Fitting a nanobody to the thioredoxin-like protein YdbP

On YdbP, a thioredoxin-like protein from Sporolactobacillus, an exposed strand lies beside a helix carrying acidic side chains, a tyrosine and a lysine. This is the surface that our binder, a 120-residue nanobody, covers. Every structure and binding verdict here comes from computation, not measurement.

The target: MKAIETAEEFKEVTGQPKTVIIKFETTWCPDCKRLNTYVDDIVKDFSFEWFSADRDKFPDLSEKYQVLGIPSLLAFRNGEKTAHLRADDKSPDEIREYLKTIEA

The starting nanobody: QVQLQESGGGLVQPGGSLRLSCAASGSISRILGMGWYRQTPGNQRELVATITSGGRITYADSLKGRFTISRENAENTVYLQMNSLKPEDTAIYYCKYMVQTRNLDVDFYWGQGTQVTVSS

Predicted starting complex, target first:
Amino acid sequence: MKAIETAEEFKEVTGQPKTVIIKFETTWCPDCKRLNTYVDDIVKDFSFEWFSADRDKFPDLSEKYQVLGIPSLLAFRNGEKTAHLRADDKSPDEIREYLKTIEA
Amino acid sequence: QVQLQESGGGLVQPGGSLRLSCAASGSISRILGMGWYRQTPGNQRELVATITSGGRITYADSLKGRFTISRENAENTVYLQMNSLKPEDTAIYYCKYMVQTRNLDVDFYWGQGTQVTVSS
Repeated sequence: MKAIETAEEFKEVTGQPKTVIIKFETTWCPDCKRLNTYVDDIVKDFSFEWFSADRDKFPDLSEKYQVLGIPSLLAFRNGEKTAHLRADDKSPDEIREYLKTIEA
Repeated sequence: QVQLQESGGGLVQPGGSLRLSCAASGSISRILGMGWYRQTPGNQRELVATITSGGRITYADSLKGRFTISRENAENTVYLQMNSLKPEDTAIYYCKYMVQTRNLDVDFYWGQGTQVTVSS
């Protein structure tokens, strides 16, 4: 999963006319590490583009999109947030249910 | 703020049928999906069937052809028709709704569960 390195890159990838998933996380977060043990299997089952963003590296984006918990899975299309899942307390099946709704 | 009420469980003979229903009430912004899970003692909850607001249906592979999920749009109600019931289907059945709330947040709500017992 490609990490967003700049705010300009974030704006570019989220501005596309197709849905992009941004995984907000940090490197120290235990729930983020747990998600990362299975997230690649989930990514393979969906047609989305996926990026990660470090919440501590991008405090302005985290505030703008109200990323209060991590990990969080945000959907973007045409520069707008379209869905937001706090994933710290979600099972793999619940994450898949969320993504199926967005894909349709 | 969403309340889920399950009904239709009970005792049935092998080969019988049951229809479960689950109605949602309360402050509902948007229902994105509805589904059924089941749990036996000592095991994790397992998926039975889901249906999205767009009509996409998913079944557990082992249950295809025996169970049918459907919904009533006007009533915010989901159903599970269970046919050809086997003793292995004995479990607590839970409904779950996926709801989009304010600020586009997505949350899940669970019912209390209803017991289905298939006696041999």

Numbering runs sequentially along each chain, following no antibody scheme. Every mutation is in the binder, and each variant is built on the current lead, initially the starting design.

Does the p.Lys96Asp variant bind the target less well than the current lead? No, it is predicted to bind about as well, and the lead stays. Lys96 in the binder's CDR3 loop forms a salt bridge with target Glu97, whereas aspartate puts a like charge there. Binder Asn103 gains a backbone hydrogen bond to target Lys81, which may compensate.

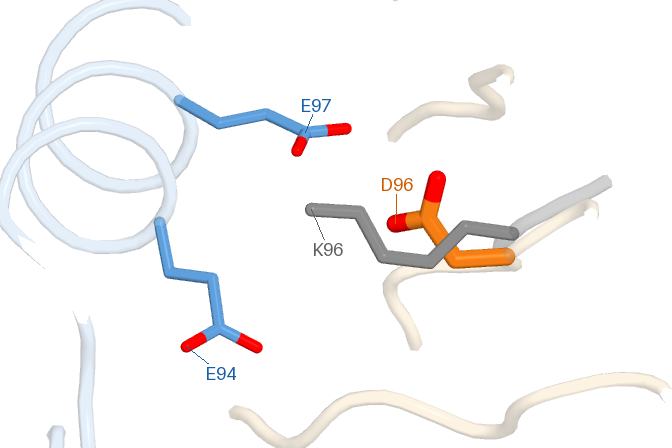
The p.Lys96Asp site, with the old side chain gray, the new one orange, and target Glu94 and Glu97 blue. Each close-up shows one of several predicted models, with close polar atoms joined by dashes; the description keeps to bonds found in a majority of the models.

Would p.Val106Glu make binding weaker or stronger? Much weaker, the prediction says. Val106 in CDR3 pairs backbone to backbone with target His84 and rests against target Leu85 and Tyr98. The variant cannot be placed reliably, perhaps because this greasy patch suits a charge poorly.

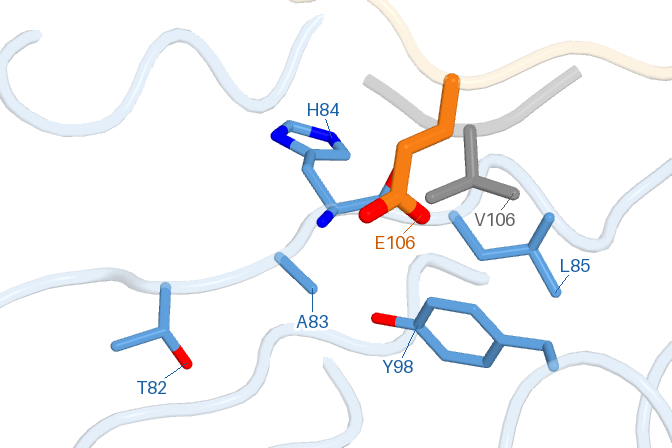
The p.Val106Glu variant laid onto the earlier pose, with target His84, Leu85 and Tyr98.

What does p.Gln100Ser + p.Val106Thr do to complex formation? It is predicted to disfavor it. The shorter serine loses the hydrogen bond from binder Gln100 to the backbone of target Thr82. Threonine keeps valine's contacts and adds a hydrogen bond to the backbone of target His84, but brings polarity to an oily spot. Either change could be responsible.

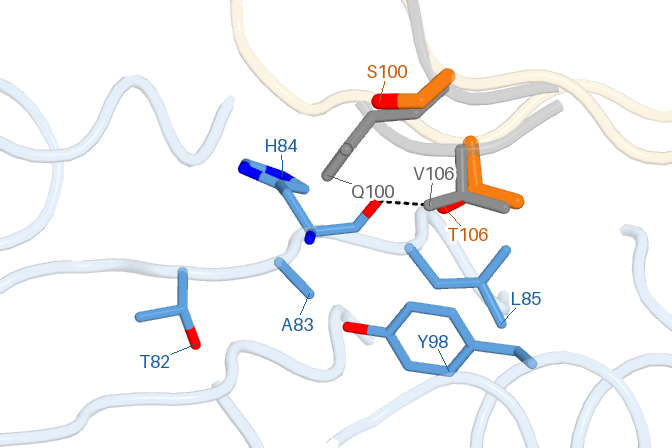
The p.Gln100Ser + p.Val106Thr sites, with target Thr82, His84 and Tyr98.

Does p.Arg56Trp + p.Met98Tyr + p.Val106Leu help or hurt? It hurts predicted binding badly. In the lead, CDR2's Arg56 forms a salt bridge with target Glu103, and CDR3's Met98 lies against target Glu97 and Thr101. All three replacements add bulk, so crowding may be why no convincing pose emerges.

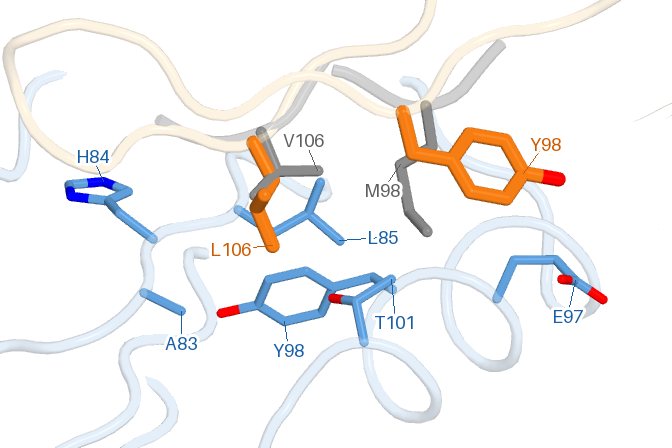
The p.Met98Tyr + p.Val106Leu sites, with target Leu85, Glu97, Tyr98 and Thr101.

Can you tell whether p.Arg56Ser + p.Leu104Gly + p.Asp105Gln binds less or more avidly? Far less avidly, by prediction, and its placement is uncertain. Binder Asp105 only grazes the target, but Arg56 leans on target Lys100, and binder Leu104 covers target Lys81 and Thr82. Trimming both plausibly removes support from helix and strand at once.

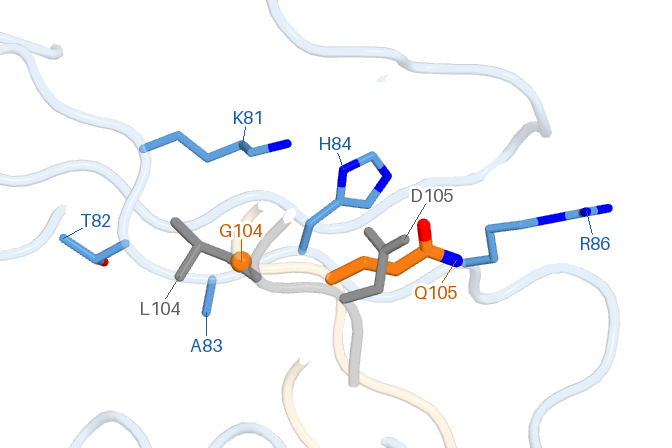
The p.Leu104Gly + p.Asp105Gln sites, with target Lys81, Thr82 and His84.

Does p.Met98Leu + p.Leu104Phe + p.Phe108Met bind less well than the lead? Yes, it is modelled to bind less well. Among these CDR3 changes, Phe104 adds contact with target Ala83, but the new leucine loses target Thr101 and the new methionine loses target Glu97. Their separate effects cannot be told apart.

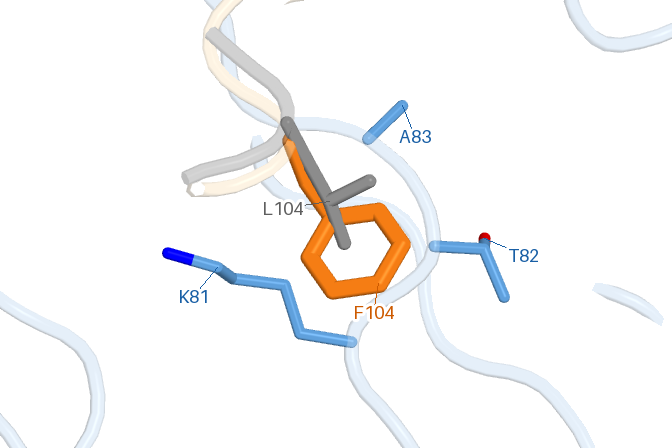
The p.Leu104Phe site, with target Lys81, Thr82 and Ala83.

Would p.Gly33Ser make binding weaker or stronger? Stronger, by prediction, and it becomes the current lead. Gly33 in CDR1 makes no lasting contact, while serine's small hydroxyl group donates a hydrogen bond to target Glu97, a likely source of the gain. Binder Tyr37 also settles against target Glu94, and binder Asp105 hydrogen-bonds to target His84.

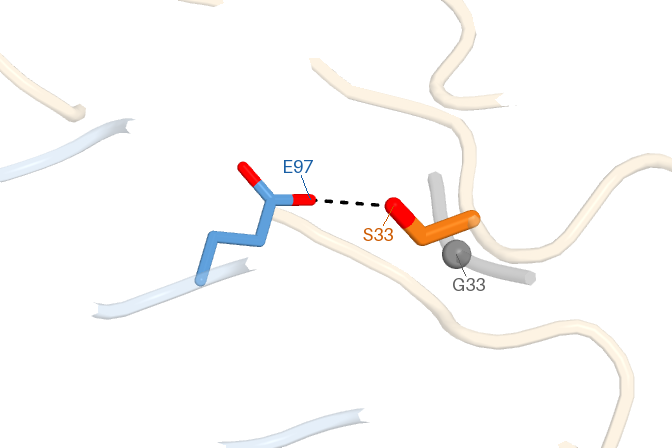
The p.Gly33Ser site, with target Glu97.

How does p.Asp107Gly affect complex formation? The complex is predicted to be less favored. Asp107 in CDR3 forms a salt bridge with target Lys90, which glycine cannot do, and glycine may also loosen the loop. A new bridge from binder Lys96 to target Glu94 apparently falls short of compensating.

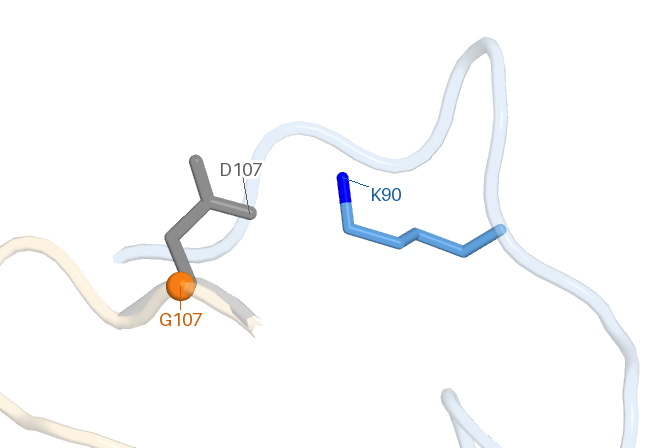
The p.Asp107Gly site, with target Lys90.

Does p.Lys96Asp + p.Met98Leu help or hurt? It helps predicted binding greatly, and both mutations are carried forward. Leucine keeps methionine's contacts with target Glu97 and Tyr98 but gives up Thr101, while aspartate again trades a salt bridge for a like charge near target Glu97. Binder Ser33 now nestles against that glutamate, and binder Arg56 engages target Lys100 and Glu103. Since the aspartate alone was neutral earlier, leucine or the combination may improve the seating, though the contacts hardly explain so large a gain.

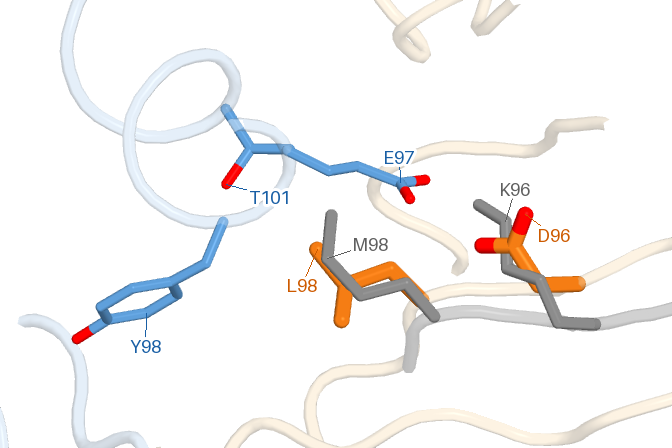
The p.Lys96Asp + p.Met98Leu sites, with target Glu97, Tyr98 and Thr101.

Would you say p.Thr101Asn + p.Asn103Leu + p.Asp107Glu binds less or more avidly? More avidly, as computed, making it the current lead. Binder position 101 has no stable contact before or after. Leucine loses asparagine's backbone hydrogen bond to target Lys81, and glutamate loses the bridge to target Lys90. Binder Phe108 does gain hydrophobic contact with target Leu85, but the mutated residues' own contacts do not explain the improvement.

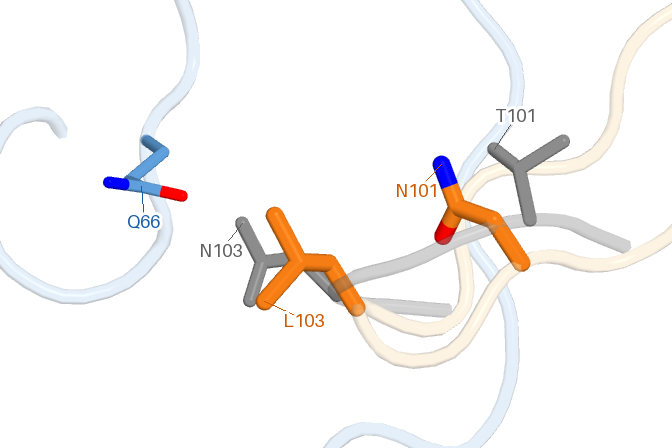
The p.Thr101Asn + p.Asn103Leu sites, with target Gln66.

Does p.Thr52Gln bind less well than the lead? Yes, it is expected to. Thr52 in CDR2 sits against target Lys100 and Thr101. Glutamine adds a hydrogen bond to that lysine's backbone but loses target Thr101, while binder Arg56 and Leu98 each lose some packing. The compact threonine seems to fit better.

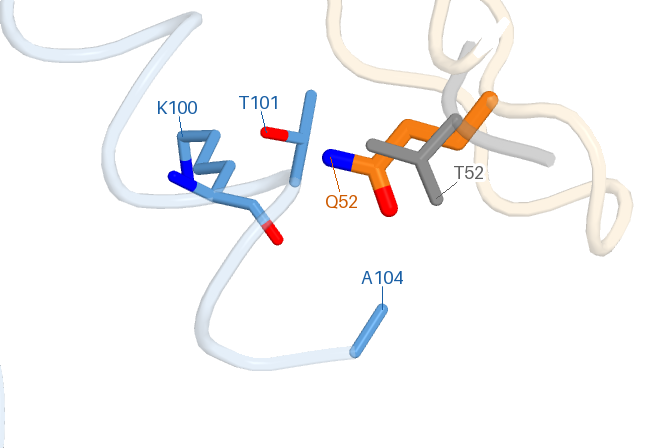
The p.Thr52Gln site, with target Lys100, Thr101 and Ala104.

Would p.Ser33Thr + p.Asp96Glu + p.Val106Ile make binding weaker or stronger? Far weaker, in the prediction. Threonine hydrogen-bonds to target Thr101 instead of Glu97, glutamate keeps the like charge, and isoleucine retains valine's contacts. Framework Tyr37 and Leu47 lose contacts with target Glu94 and Asp93. Each mutation adds just one carbon, suggesting little room to spare.

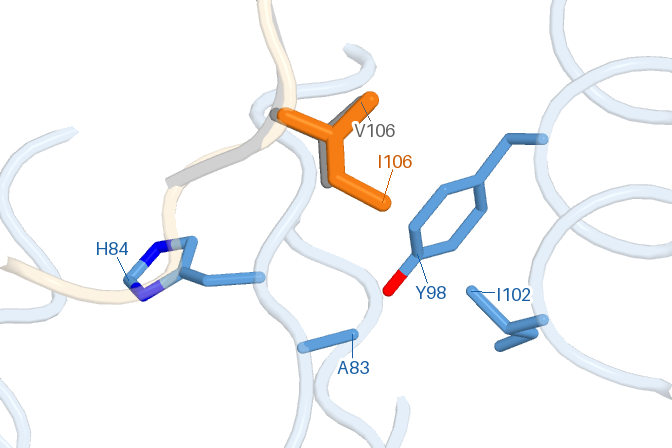
The p.Val106Ile site, with target Ala83, His84 and Tyr98.

What does p.Gly35Arg + p.Val106Tyr + p.Phe108His mean for complex formation? It is predicted to be strongly disfavored, with no dependable pose. Gly35 in CDR1 only brushes target Glu97, while binder Phe108 spans target Leu85, Lys90 and Glu94. Arginine and tyrosine may overfill their sites, and histidine offers less hydrophobic surface.

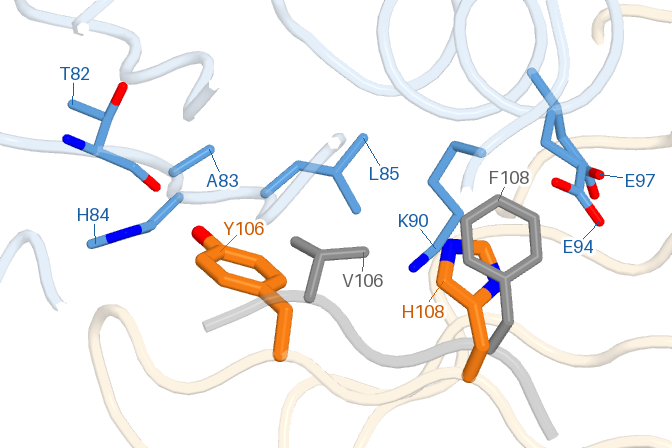
The p.Val106Tyr + p.Phe108His sites laid onto the earlier pose, with target His84, Leu85, Lys90 and Glu94.

Does p.Gly35Asn + p.Leu103Tyr help or hurt? It hurts modelled binding. Asparagine hydrogen-bonds to target Glu97, but binder Ser33 loses its hold on that same residue, suggesting that the two compete. The tyrosine, like the leucine before it, only skims the target.

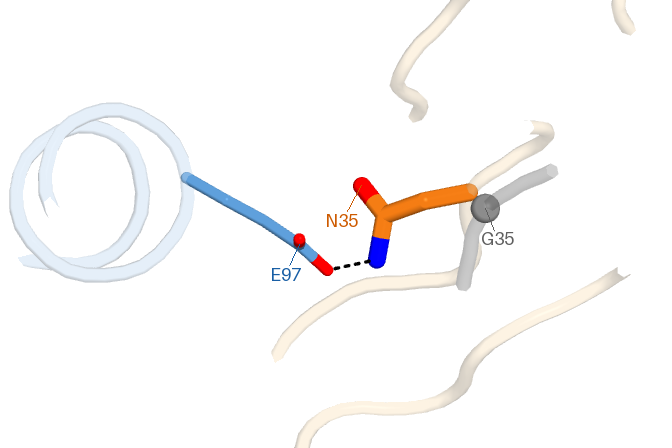
The p.Gly35Asn site, with target Glu97.

Can you guess whether p.Leu103Met binds less or more avidly? About equally, by prediction, so leucine stays. Leucine grazes target Gln66 and Lys81, and methionine only the latter, so this peripheral position probably has little riding on the swap.

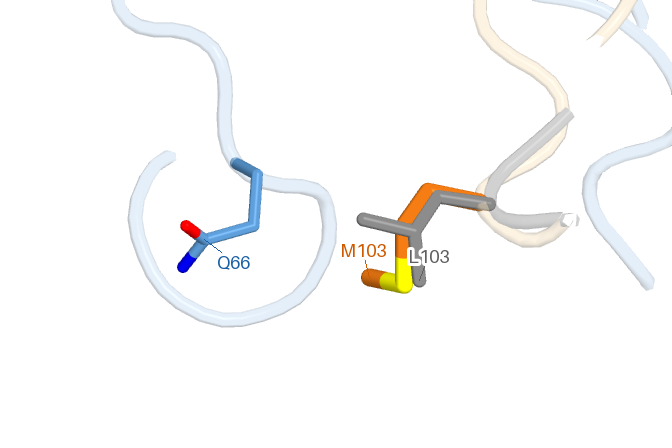
The p.Leu103Met site, with target Gln66.

Does p.Ser33Asp bind less well than the lead? Yes, far less well in the prediction, with no trustworthy placement. Serine donates a hydrogen bond to target Glu97. Aspartate would face that carboxylate with another negative charge, and repulsion is a likely cause.

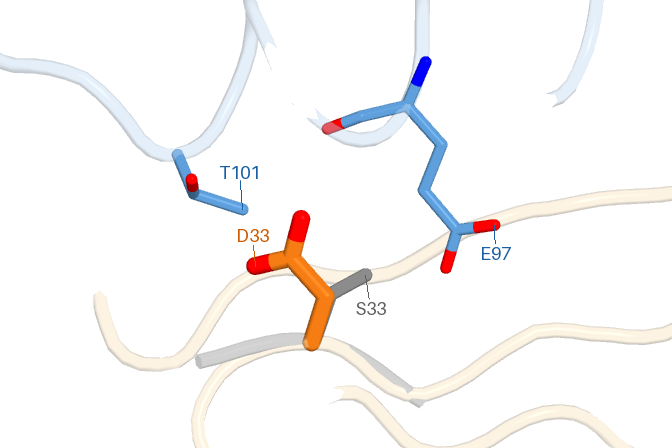
The p.Ser33Asp variant laid onto the earlier pose, with target Glu97 and Thr101.

Would p.Ser33Gly + p.Leu98Met make binding weaker or stronger? Much weaker, as computed. Restoring these starting residues removes serine's bond to target Glu97 and leucine's contact with target Tyr98. The binder shifts, and its Thr52, Leu104 and Trp110 lose contacts too. The pair seems to help seat the whole interface.

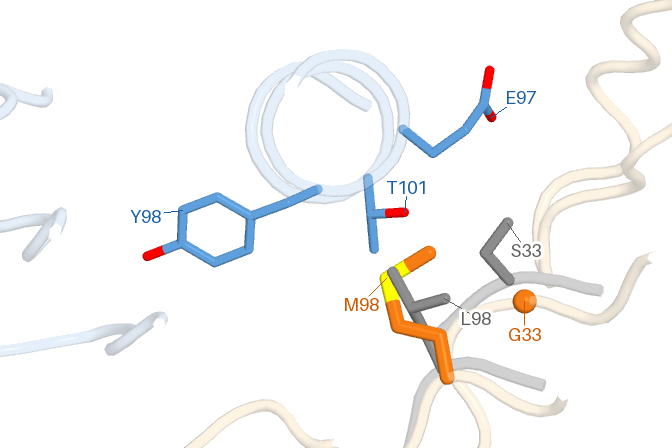
The p.Ser33Gly + p.Leu98Met sites, with target Glu97, Tyr98 and Thr101.

How does p.Thr52Asn + p.Thr58Gln + p.Phe108Ala affect complex formation? It is predicted to disfavor it heavily, leaving no clear pose. Both CDR2 threonines hold target Lys100 in the lead, binder Thr58 through a hydrogen bond. Alanine removes the ring covering target Leu85, Lys90 and Glu94. Losses at either site could contribute.

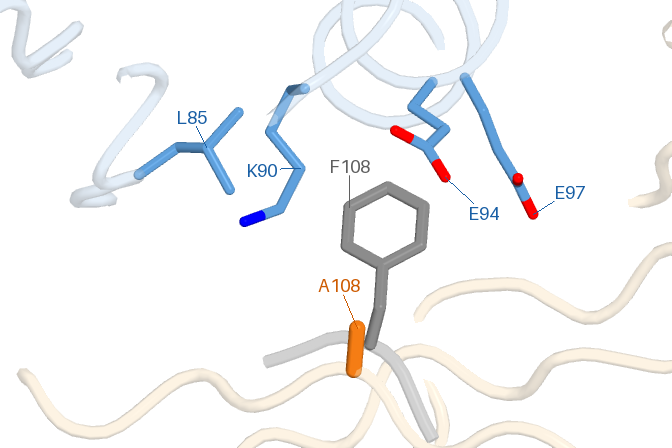
The p.Phe108Ala site laid onto the earlier pose, with target Leu85, Lys90 and Glu94.

Does p.Leu32Tyr + p.Asp105Gln help or hurt? It hurts predicted binding severely. Leu32 in CDR1 rests on target Thr101, but tyrosine meets target Pro30 in a shifted pose. Glutamine loses aspartate's light touch on target Lys81 and His84, and binder Ser33, Tyr37 and Leu47 lose helix contacts. The larger ring may not fit the original site.

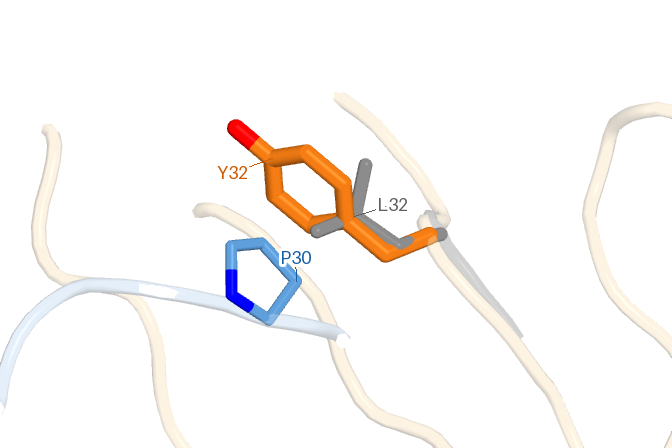
The p.Leu32Tyr site, with the old binder laid onto the new pose beside target Pro30.

The best design overall carries p.Gly33Ser + p.Lys96Asp + p.Met98Leu + p.Thr101Asn + p.Asn103Leu + p.Asp107Glu. It is predicted to bind far better than the start, with a confidently modelled interface.

Its sequence: QVQLQESGGGLVQPGGSLRLSCAASGSISRILSMGWYRQTPGNQRELVATITSGGRITYADSLKGRFTISRENAENTVYLQMNSLKPEDTAIYYCDYLVQNRLLDVEFYWGQGTQVTVSS

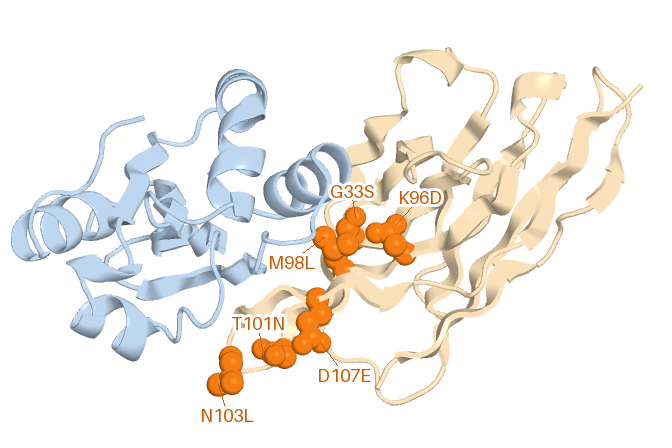
The final complex, with the target pale blue, the binder pale orange and side chains differing from the start as orange spheres.

What does this target want? Along its strand, the predictions favor a CDR3 that pairs backbones with target His84 through binder Leu104 and Val106, with binder Gln100 bonding to target Thr82. Hydrophobic side chains suit this area: a compact valine at binder position 106 against target Tyr98, and binder Phe108 over target Leu85.

Along the helix, they favor a small hydrogen-bond donor, binder Ser33, facing target Glu97, with binder Leu98 beside it, Leu32 on target Thr101, and the CDR2 threonines 52 and 58 at target Lys100. Framework Tyr37, Leu47 and Trp110 add support around target Asp93 and Glu94. Salt bridges from binder positions 96 and 107 appear dispensable, although glycine at 107 fares worse. The predictions argue against negative charge at binder positions 33 and 106, a longer side chain at 52 and, less certainly because those mutations came in groups, extra bulk at 32, 35 and 106.